# Substitutions in a minibinder against a bacterial peptidase A2 domain-containing protein

The target is a peptidase A2 domain-containing protein from bacteria.

Target sequence: MKIHVREGLPFVTVALVYQGKKLELAEVLIDTGSAGTIFSSDKVASIGLVAEPHDPIHQIRGVGGYEFVFIKRINGLIMGTVEVNDFEIEIGAMDYGFGIEGIIGMDFLRQGKIIIDLERLELKEGNK

Starting binder sequence: SKKEKFEKELEEFLKNAKSQEVVQRFFYSYIAYTMFLNSKIENFIKNNPELSEEEKLKEIKKMIDKFYERMEKVLDYYEEEDAKQ

Co-folded model of the target and the binder:
Amino acid sequence: MKIHVREGLPFVTVALVYQGKKLELAEVLIDTGSAGTIFSSDKVASIGLVAEPHDPIHQIRGVGGYEFVFIKRINGLIMGTVEVNDFEIEIGAMDYGFGIEGIIGMDFLRQGKIIIDLERLELKEGNK
Amino acid sequence: SKKEKFEKELEEFLKNAKSQEVVQRFFYSYIAYTMFLNSKIENFIKNNPELSEEEKLKEIKKMIDKFYERMEKVLDYYEEEDAKQ
Repeated sequence: MKIHVREGLPFVTVALVYQGKKLELAEVLIDTGSAGTIFSSDKVASIGLVAEPHDPIHQIRGVGGYEFVFIKRINGLIMGTVEVNDFEIEIGAMDYGFGIEGIIGMDFLRQGKIIIDLERLELKEGNK
Repeated sequence: SKKEKFEKELEEFLKNAKSQEVVQRFFYSYIAYTMFLNSKIENFIKNNPELSEEEKLKEIKKMIDKFYERMEKVLDYYEEEDAKQ
């Protein structure tokens, strides 16, 4: 999987699978400084990732203050050849600028056993 | 306006809705997203004390417009869900 560097930051394409629907997002930031994986509510509503009564709502601390997110459990998160099934994500407004559609955090990177190759600008599955 | 467009779509949805449950789910989402908007406005005001009242109001109006754009997408999803009923 190729990394696109924009504004000095690593971006990738991912696909979300939810209830039989699949959505591809091209502008997802790789952020080892984030514990959680977060996607933009504007971008994911089309496949049914909207706030519902049973969804937990959390207050998280962002750079500009506290933000609310709701929690969804999706059927799969795909990045290149790596798929993590039955995965929890956060969904929030994500009005940070730069056209960021989501953030891949340490939860996915560890579960997917991802190697970040900054020399080749690639993501690889570990233990191959 | 973005608000007026959304309100017209909502009126049509409520007029044609087949499922009370789907309507209730939509309004739950709507309430949740108003919480997100309020938090965003509060953070903006707190973090920008140097801006004039006119400048703050201009930015808040943009946030409100984006909120209604978001709500249009959410409403589209629930219209699709209601059609399955």

Every structure and effect on binding described here is a computational prediction, and none has been measured.

## 1. S29I+N43L

S29I+N43L scores below the starting design, which remains the incumbent. On binder helix 2, S29 and N43 hydrogen-bond to the backbone of target A51 and Y66, respectively, and N43 also rests against target G65. The variant cannot be placed reliably on the target. Neither hydrophobic side chain can form such bonds, a plausible cost, but the two effects cannot be separated.

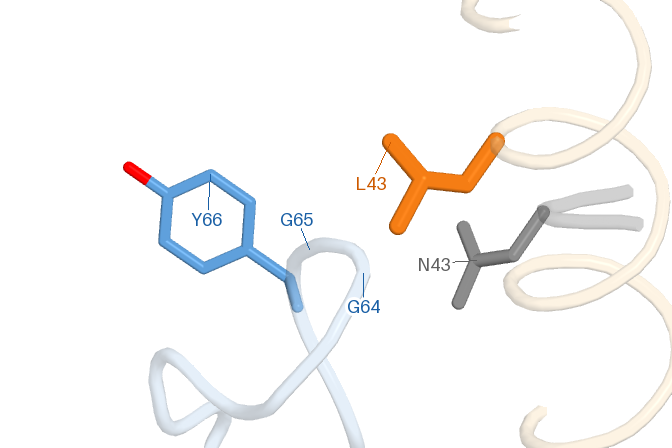
N43L beside target G64, G65 and Y66, with the old side chain gray, the new one orange and target residues blue. Only one of the repeated predictions is pictured each time, with dashes for its possible hydrogen bonds; the description keeps to bonds found in a majority of the models.

## 2. Y78F

Y78F leaves computed binding essentially unchanged and is not kept. On binder helix 3, Y78 contacts target V50 and hydrogen-bonds to target E52 and the A51 backbone. Phenylalanine gives up those bonds but lies against V50 and E52, while binder N43 loses touch with target G65. The ring appears to matter more than its hydroxyl.

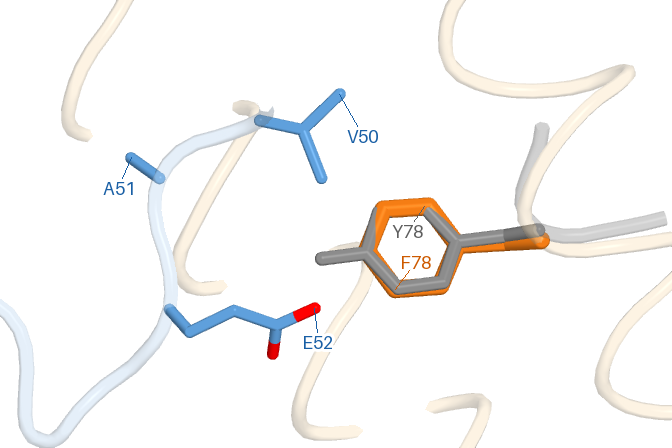
Y78F with target V50, A51 and E52.

## 3. F36N+R70Q

F36N+R70Q underperforms in silico and is dropped. In the incumbent, F36 on helix 2 covers target F68, V69 and F70, and R70 on helix 3 forms salt bridges with target D42 and D95. The variant's position is uncertain, so either the lost hydrophobic surface or the lost charge could be responsible.

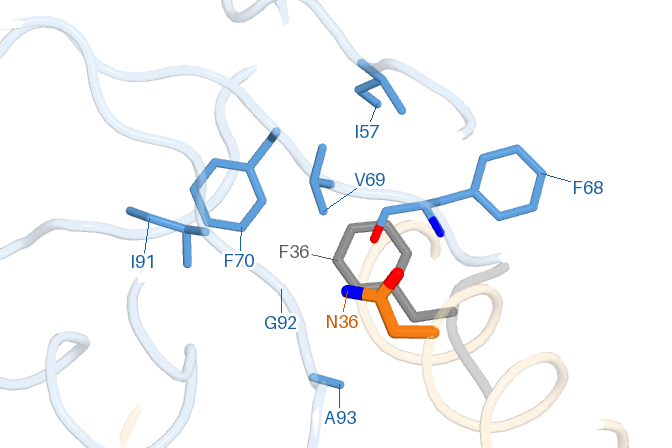
F36N near target F68, V69 and F70.

## 4. A32M+F36I

Computed binding goes down with A32M+F36I, so the starting design stays. A32, on binder helix 2, only grazes target A51 and I57. Methionine needs much more room there, while isoleucine removes the binder's aromatic ring from target F68 and F70. No dependable complex emerges to show which change matters.

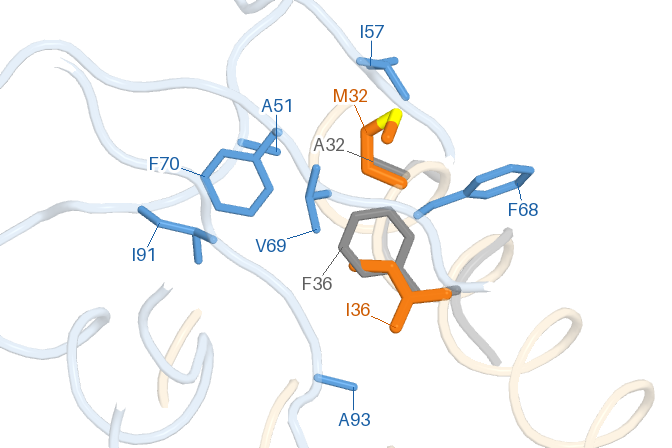
A32M+F36I among target A51, I57, F68 and F70.

## 5. F36I+R70L

F36I+R70L scores above the starting design and becomes the incumbent. Binder I36 contacts target F68 and A93, and L70 lies against target S41 and D42. Binder Y33 gains a hydrogen bond to the target A51 backbone.

The arginine's salt bridges disappear, as does the one from binder K40 to target D95. Exposed charge pairs compete with water, so hydrophobic packing may be worth more here. Neither substitution earns sole credit, although the contrast with variant 4 shows that F36I fares differently with different partners.

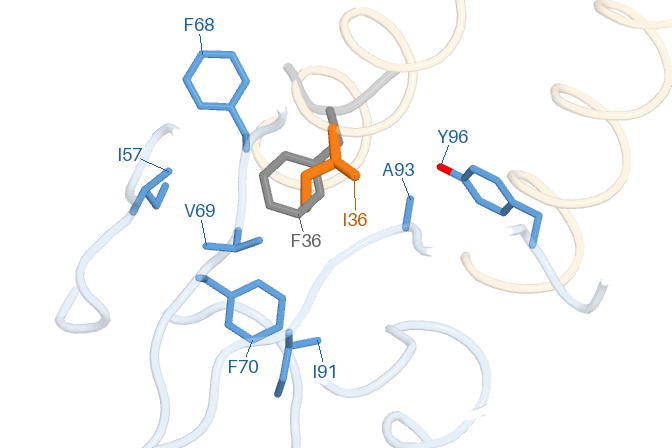
F36I near target F68, F70 and A93.

## 6. R25M+Y78E

R25M+Y78E is predicted to impair binding severely and is discarded. R25, on binder helix 2, forms a salt bridge with target E52 and touches P53, while binder Y78 also engages E52. The variant has no reliable placement. Removing a positive charge and adding a negative one beside this glutamate is probably unfavorable, as is losing the ring.

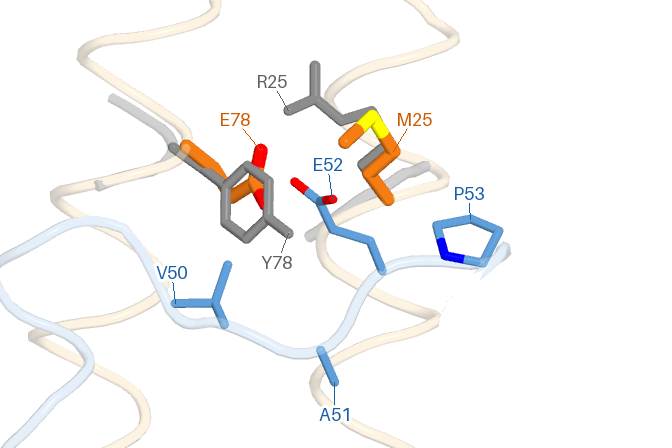
R25M+Y78E with target V50, A51, E52 and P53.

## 7. K40I

K40I scores about level with the incumbent and is not carried forward. The lysine, on binder helix 2, touches target A93 and D95, whereas isoleucine reaches only A93. Binder L37 gains contact with target M94 as I36 loses target A93, so the changes may simply cancel.

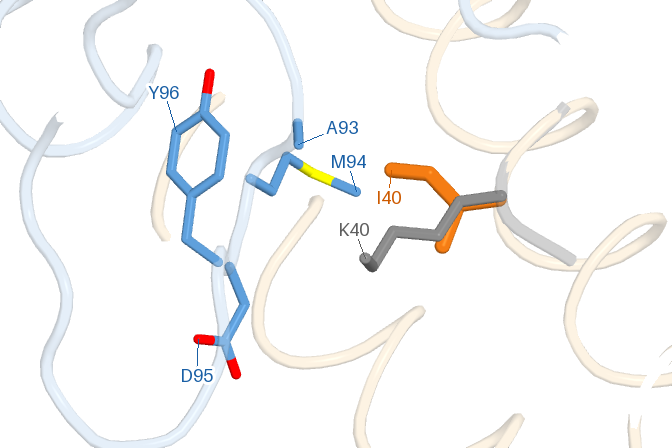
K40I beside target A93, M94, D95 and Y96.

## 8. Y78K

With Y78K, computed binding goes down, and tyrosine stays. Lysine forms a salt bridge with target E52 but abandons the packing against target V50. Binder E81 also ends up near the like-charged E52. The new charge pair apparently cannot make up for these costs.

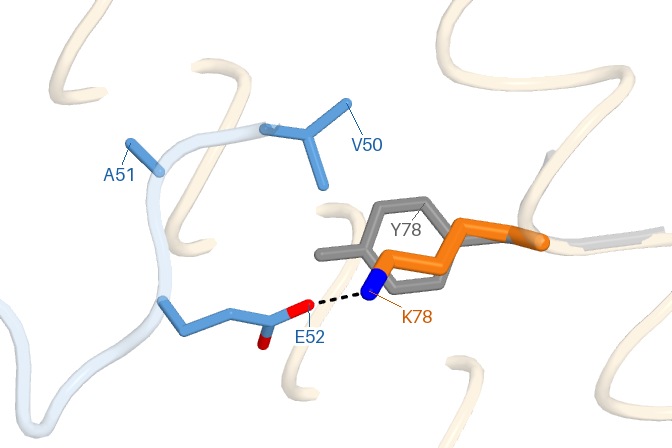
Y78K with target V50, A51 and E52.

## 9. A32S+I36R

A32S+I36R underperforms the incumbent in silico and is set aside. Serine, like alanine, scarcely reaches target A51 and I57. Arginine retains contact with target F68 and A93, adds G92, and hydrogen-bonds to target S41 and the I91 backbone. Binder E80 also gains a salt bridge with target K21. These contacts do not explain the decline, though partly burying a charge might.

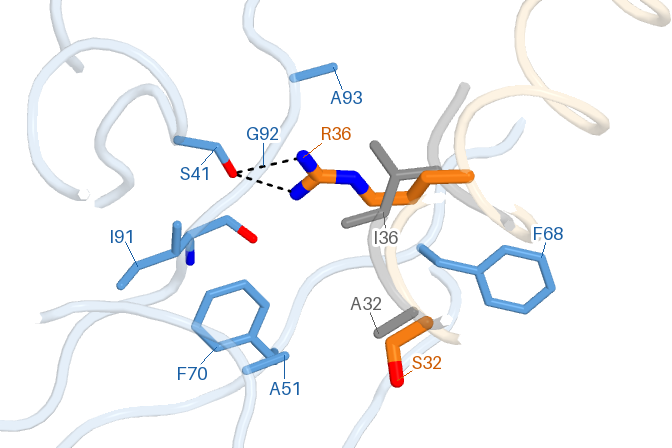
A32S+I36R among target S41, A51, F68, I91 and A93.

## 10. Y78A

Y78A scores far below the incumbent and is rejected. The predicted complex is too uncertain to inspect, but a methyl group is unlikely to replace the tyrosine's coverage of target V50 and E52. As a lone substitution, this points to binder position 78 as an anchor.

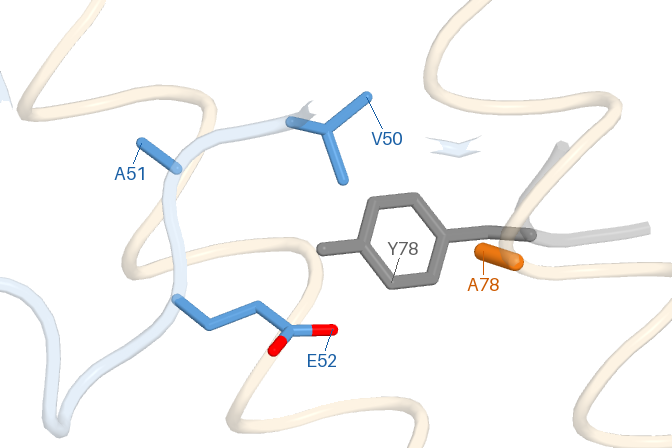
Y78A with target V50, A51 and E52.

## 11. Y78V

Computed binding goes down sharply with Y78V, leaving the incumbent in place. Again the binder finds no well-defined position. Valine is hydrophobic but short and branched, which suggests that spanning target V50 and E52 takes the reach or flat shape of a ring.

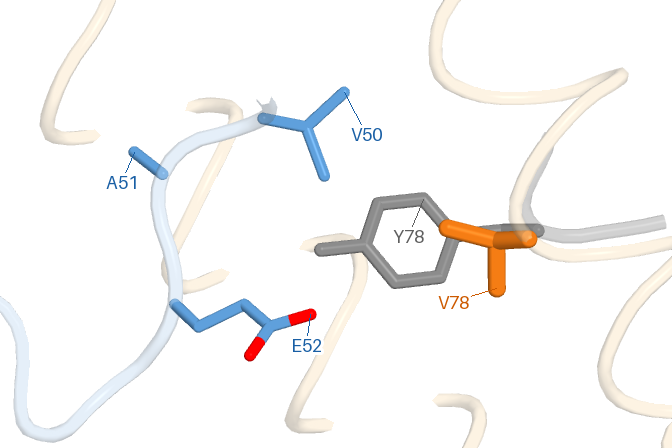
Y78V beside target V50, A51 and E52.

## 12. M35L

M35L is predicted to improve binding and joins F36I+R70L in the incumbent. Both side chains contact target F68 from binder helix 2. Elsewhere, binder Y77 gains contact with target E52, while binder E81 comes unfavorably close to that same acid. The contacts give no clear explanation, but the less flexible leucine may sacrifice less freedom on settling against the ring.

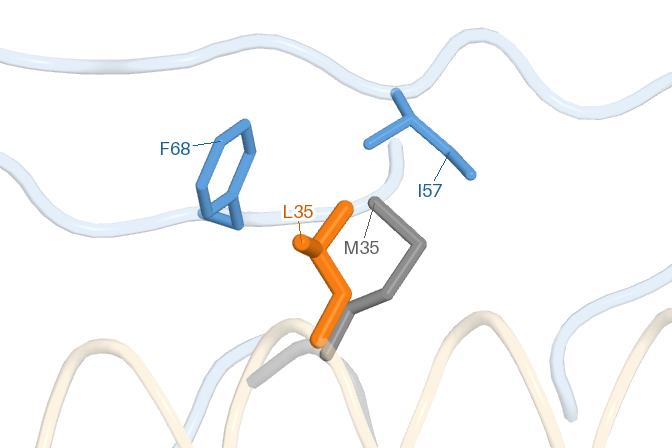
M35L next to target I57 and F68.

## 13. A32L+Y33I

A32L+Y33I underperforms by a wide margin in silico and is dropped. Y33, on binder helix 2, lies against target A51 and F70 and hydrogen-bonds to the A51 backbone. Isoleucine offers neither ring nor hydroxyl, and leucine may overfill the space beside target A51 and I57. Without a trustworthy structure, both remain possible causes.

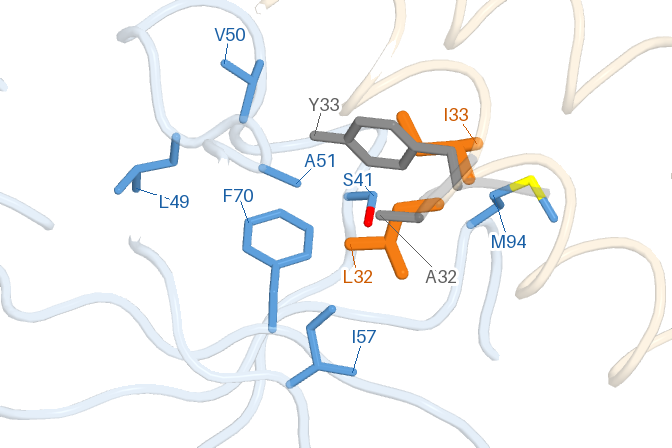
A32L+Y33I among target A51, I57 and F70.

## 14. Y33R

Y33R is predicted to impair binding greatly, so the incumbent stands. No convincing arrangement of the complex is found. This time binder position 33 changes alone, and the likely lesson is that a flexible, charged chain poorly replaces a ring against target A51 and F70.

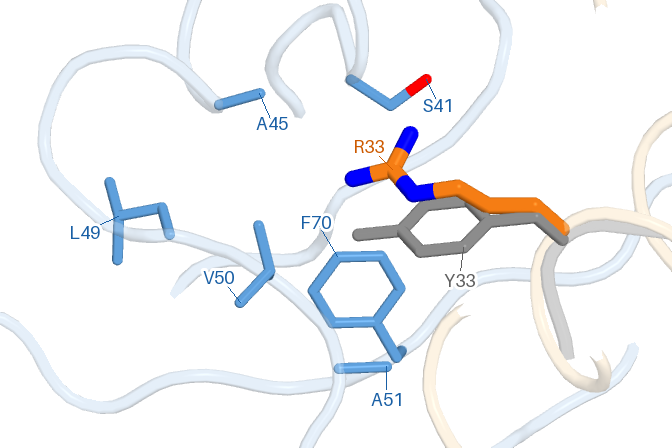
Y33R near target S41, V50, A51 and F70.

## 15. S39A+Y78F

S39A+Y78F outperforms the incumbent in silico, and both substitutions are carried forward. On binder helix 2, alanine preserves serine's contact with target F68. Binder F78 still covers target V50 and E52 without tyrosine's hydrogen bonds, and K40 loses contact with target E67.

Alanine favors helices and suits a nonpolar neighbor. Since Y78F alone is neutral in variant 2, S39A may supply the gain, but that comparison uses a different background.

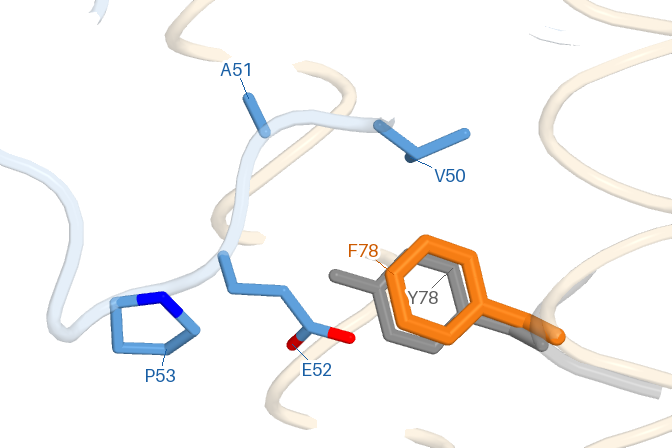
Y78F with target V50, A51, E52 and P53.

## 16. Y33F+N43W

Y33F+N43W scores far below the incumbent and is not kept. Binder F33 contacts target V50, A51 and F70 but cannot hydrogen-bond to A51. Binder W43 trades the backbone bond to target Y66 for packing against Q59, Y66 and F68.

Binder K66 and K73 gain salt bridges with target D95 and D42, yet binder R25, L35 and I36 lose touch with target P53, F68 and A93, respectively. Lost hydrogen bonds and tryptophan's bulk may both disturb the fit.

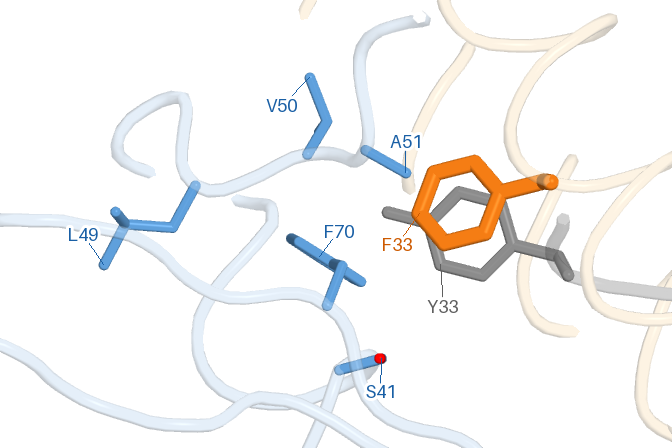
Y33F near target V50, A51 and F70.

## 17. A32V

Computed binding goes up with A32V, which enters the incumbent. Where alanine only brushes target A51 and I57, valine packs against both, apparently filling a small gap. Methionine and leucine may be too long for it and serine too small and polar, although each appears only alongside a second substitution.

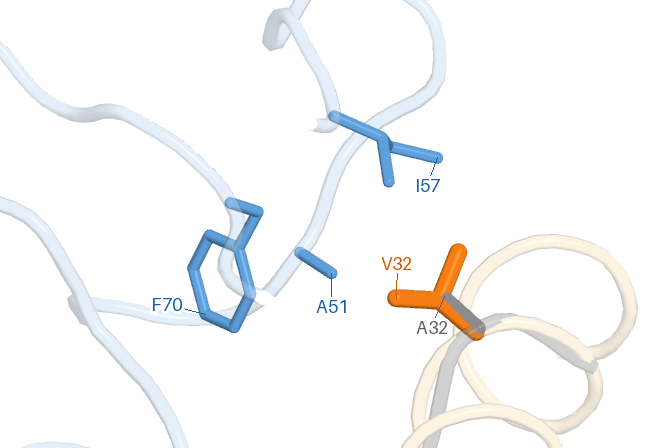
A32V beside target A51, I57 and F70.

## 18. I36F+L70Q

I36F+L70Q is predicted to impair binding and is discarded. Phenylalanine adds target V69 and G92 to isoleucine's contacts, while glutamine keeps target D42 but loses S41. Binder Y28 gains target A51, and K40 regains its salt bridge with target D95.

However, binder Y33 loses both its bond and its packing to target A51, and R25 leaves target P53. The larger ring may displace this neighboring anchor, though L70Q could also contribute.

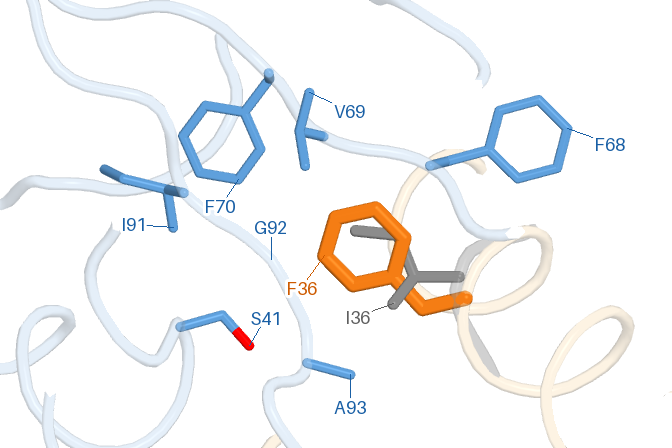
I36F among target F68, V69, F70, G92 and A93.

## 19. Y33F+N43S

Y33F+N43S scores below the incumbent, which is retained. Binder F33 touches target S41, V50 and F70 but lacks the bond to A51. The short S43 loses the bond to target Y66 and only skims V63, G64 and E67. Binder N47 also detaches from target G64, and Y77 loses its hydrogen bond to target E52. As in variant 16, backbone hydrogen bonds seem valuable, but neither position is isolated.

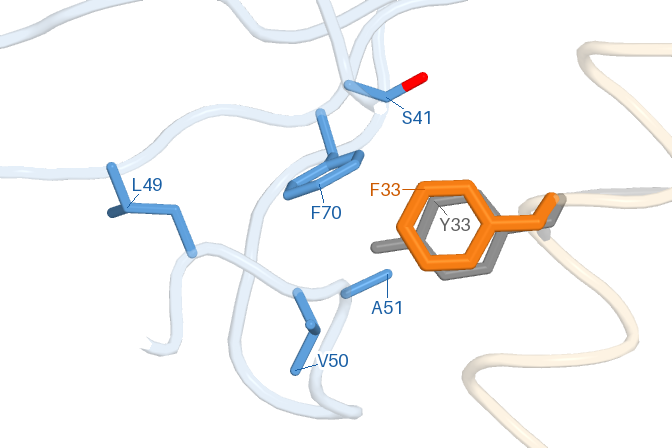
Y33F beside target S41, V50, A51 and F70.

## What this target wants from a binder

The best design is variant 17, carrying A32V+M35L+F36I+S39A+R70L+Y78F. Its computed binding is far above that of the starting design, and its interface is predicted with confidence.

Final binder sequence: SKKEKFEKELEEFLKNAKSQEVVQRFFYSYIVYTLILNAKIENFIKNNPELSEEEKLKEIKKMIDKFYELMEKVLDYFEEEDAKQ

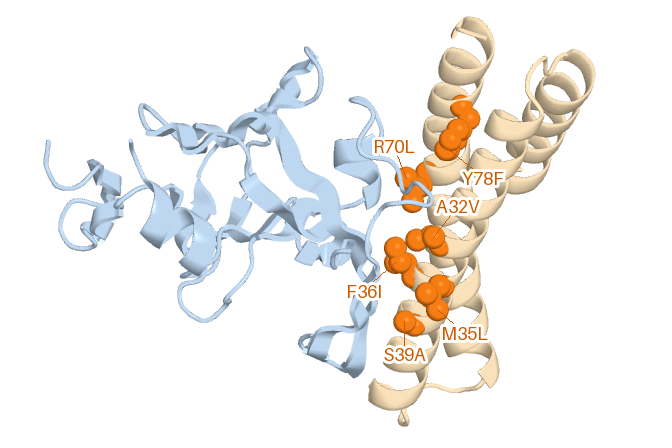
The final complex, with the target pale blue, the binder pale orange and side chains that differ from the start as orange spheres.

The predictions favor compact hydrophobic side chains along binder helix 2: V32 against target A51 and I57, and L35, I36 and A39 around target F68. On helix 3, they favor L70 against target S41 and D42, at least in combination with I36.

Aromatic residues at binder positions 33 and 78 appear to anchor the interface. Position 33 does best as tyrosine, which contacts target F70 and bonds to the A51 backbone. Position 78 accepts phenylalanine or tyrosine over target V50 and E52. Around them, the best design keeps binder N43 and N47 bonded to the backbone of target Y66 and G64, S29 bonded to target A51, and R25 paired with target E52.

The predictions disfavor small or charged residues at binder position 78 and arginine at 33. Paired substitutions also caution, less conclusively, against long side chains at 32, polar ones at 36, and giving up the backbone bonds at 33 and 43. Added salt bridges do not reliably improve computed binding, which seems to depend more on a close fit that preserves the anchors.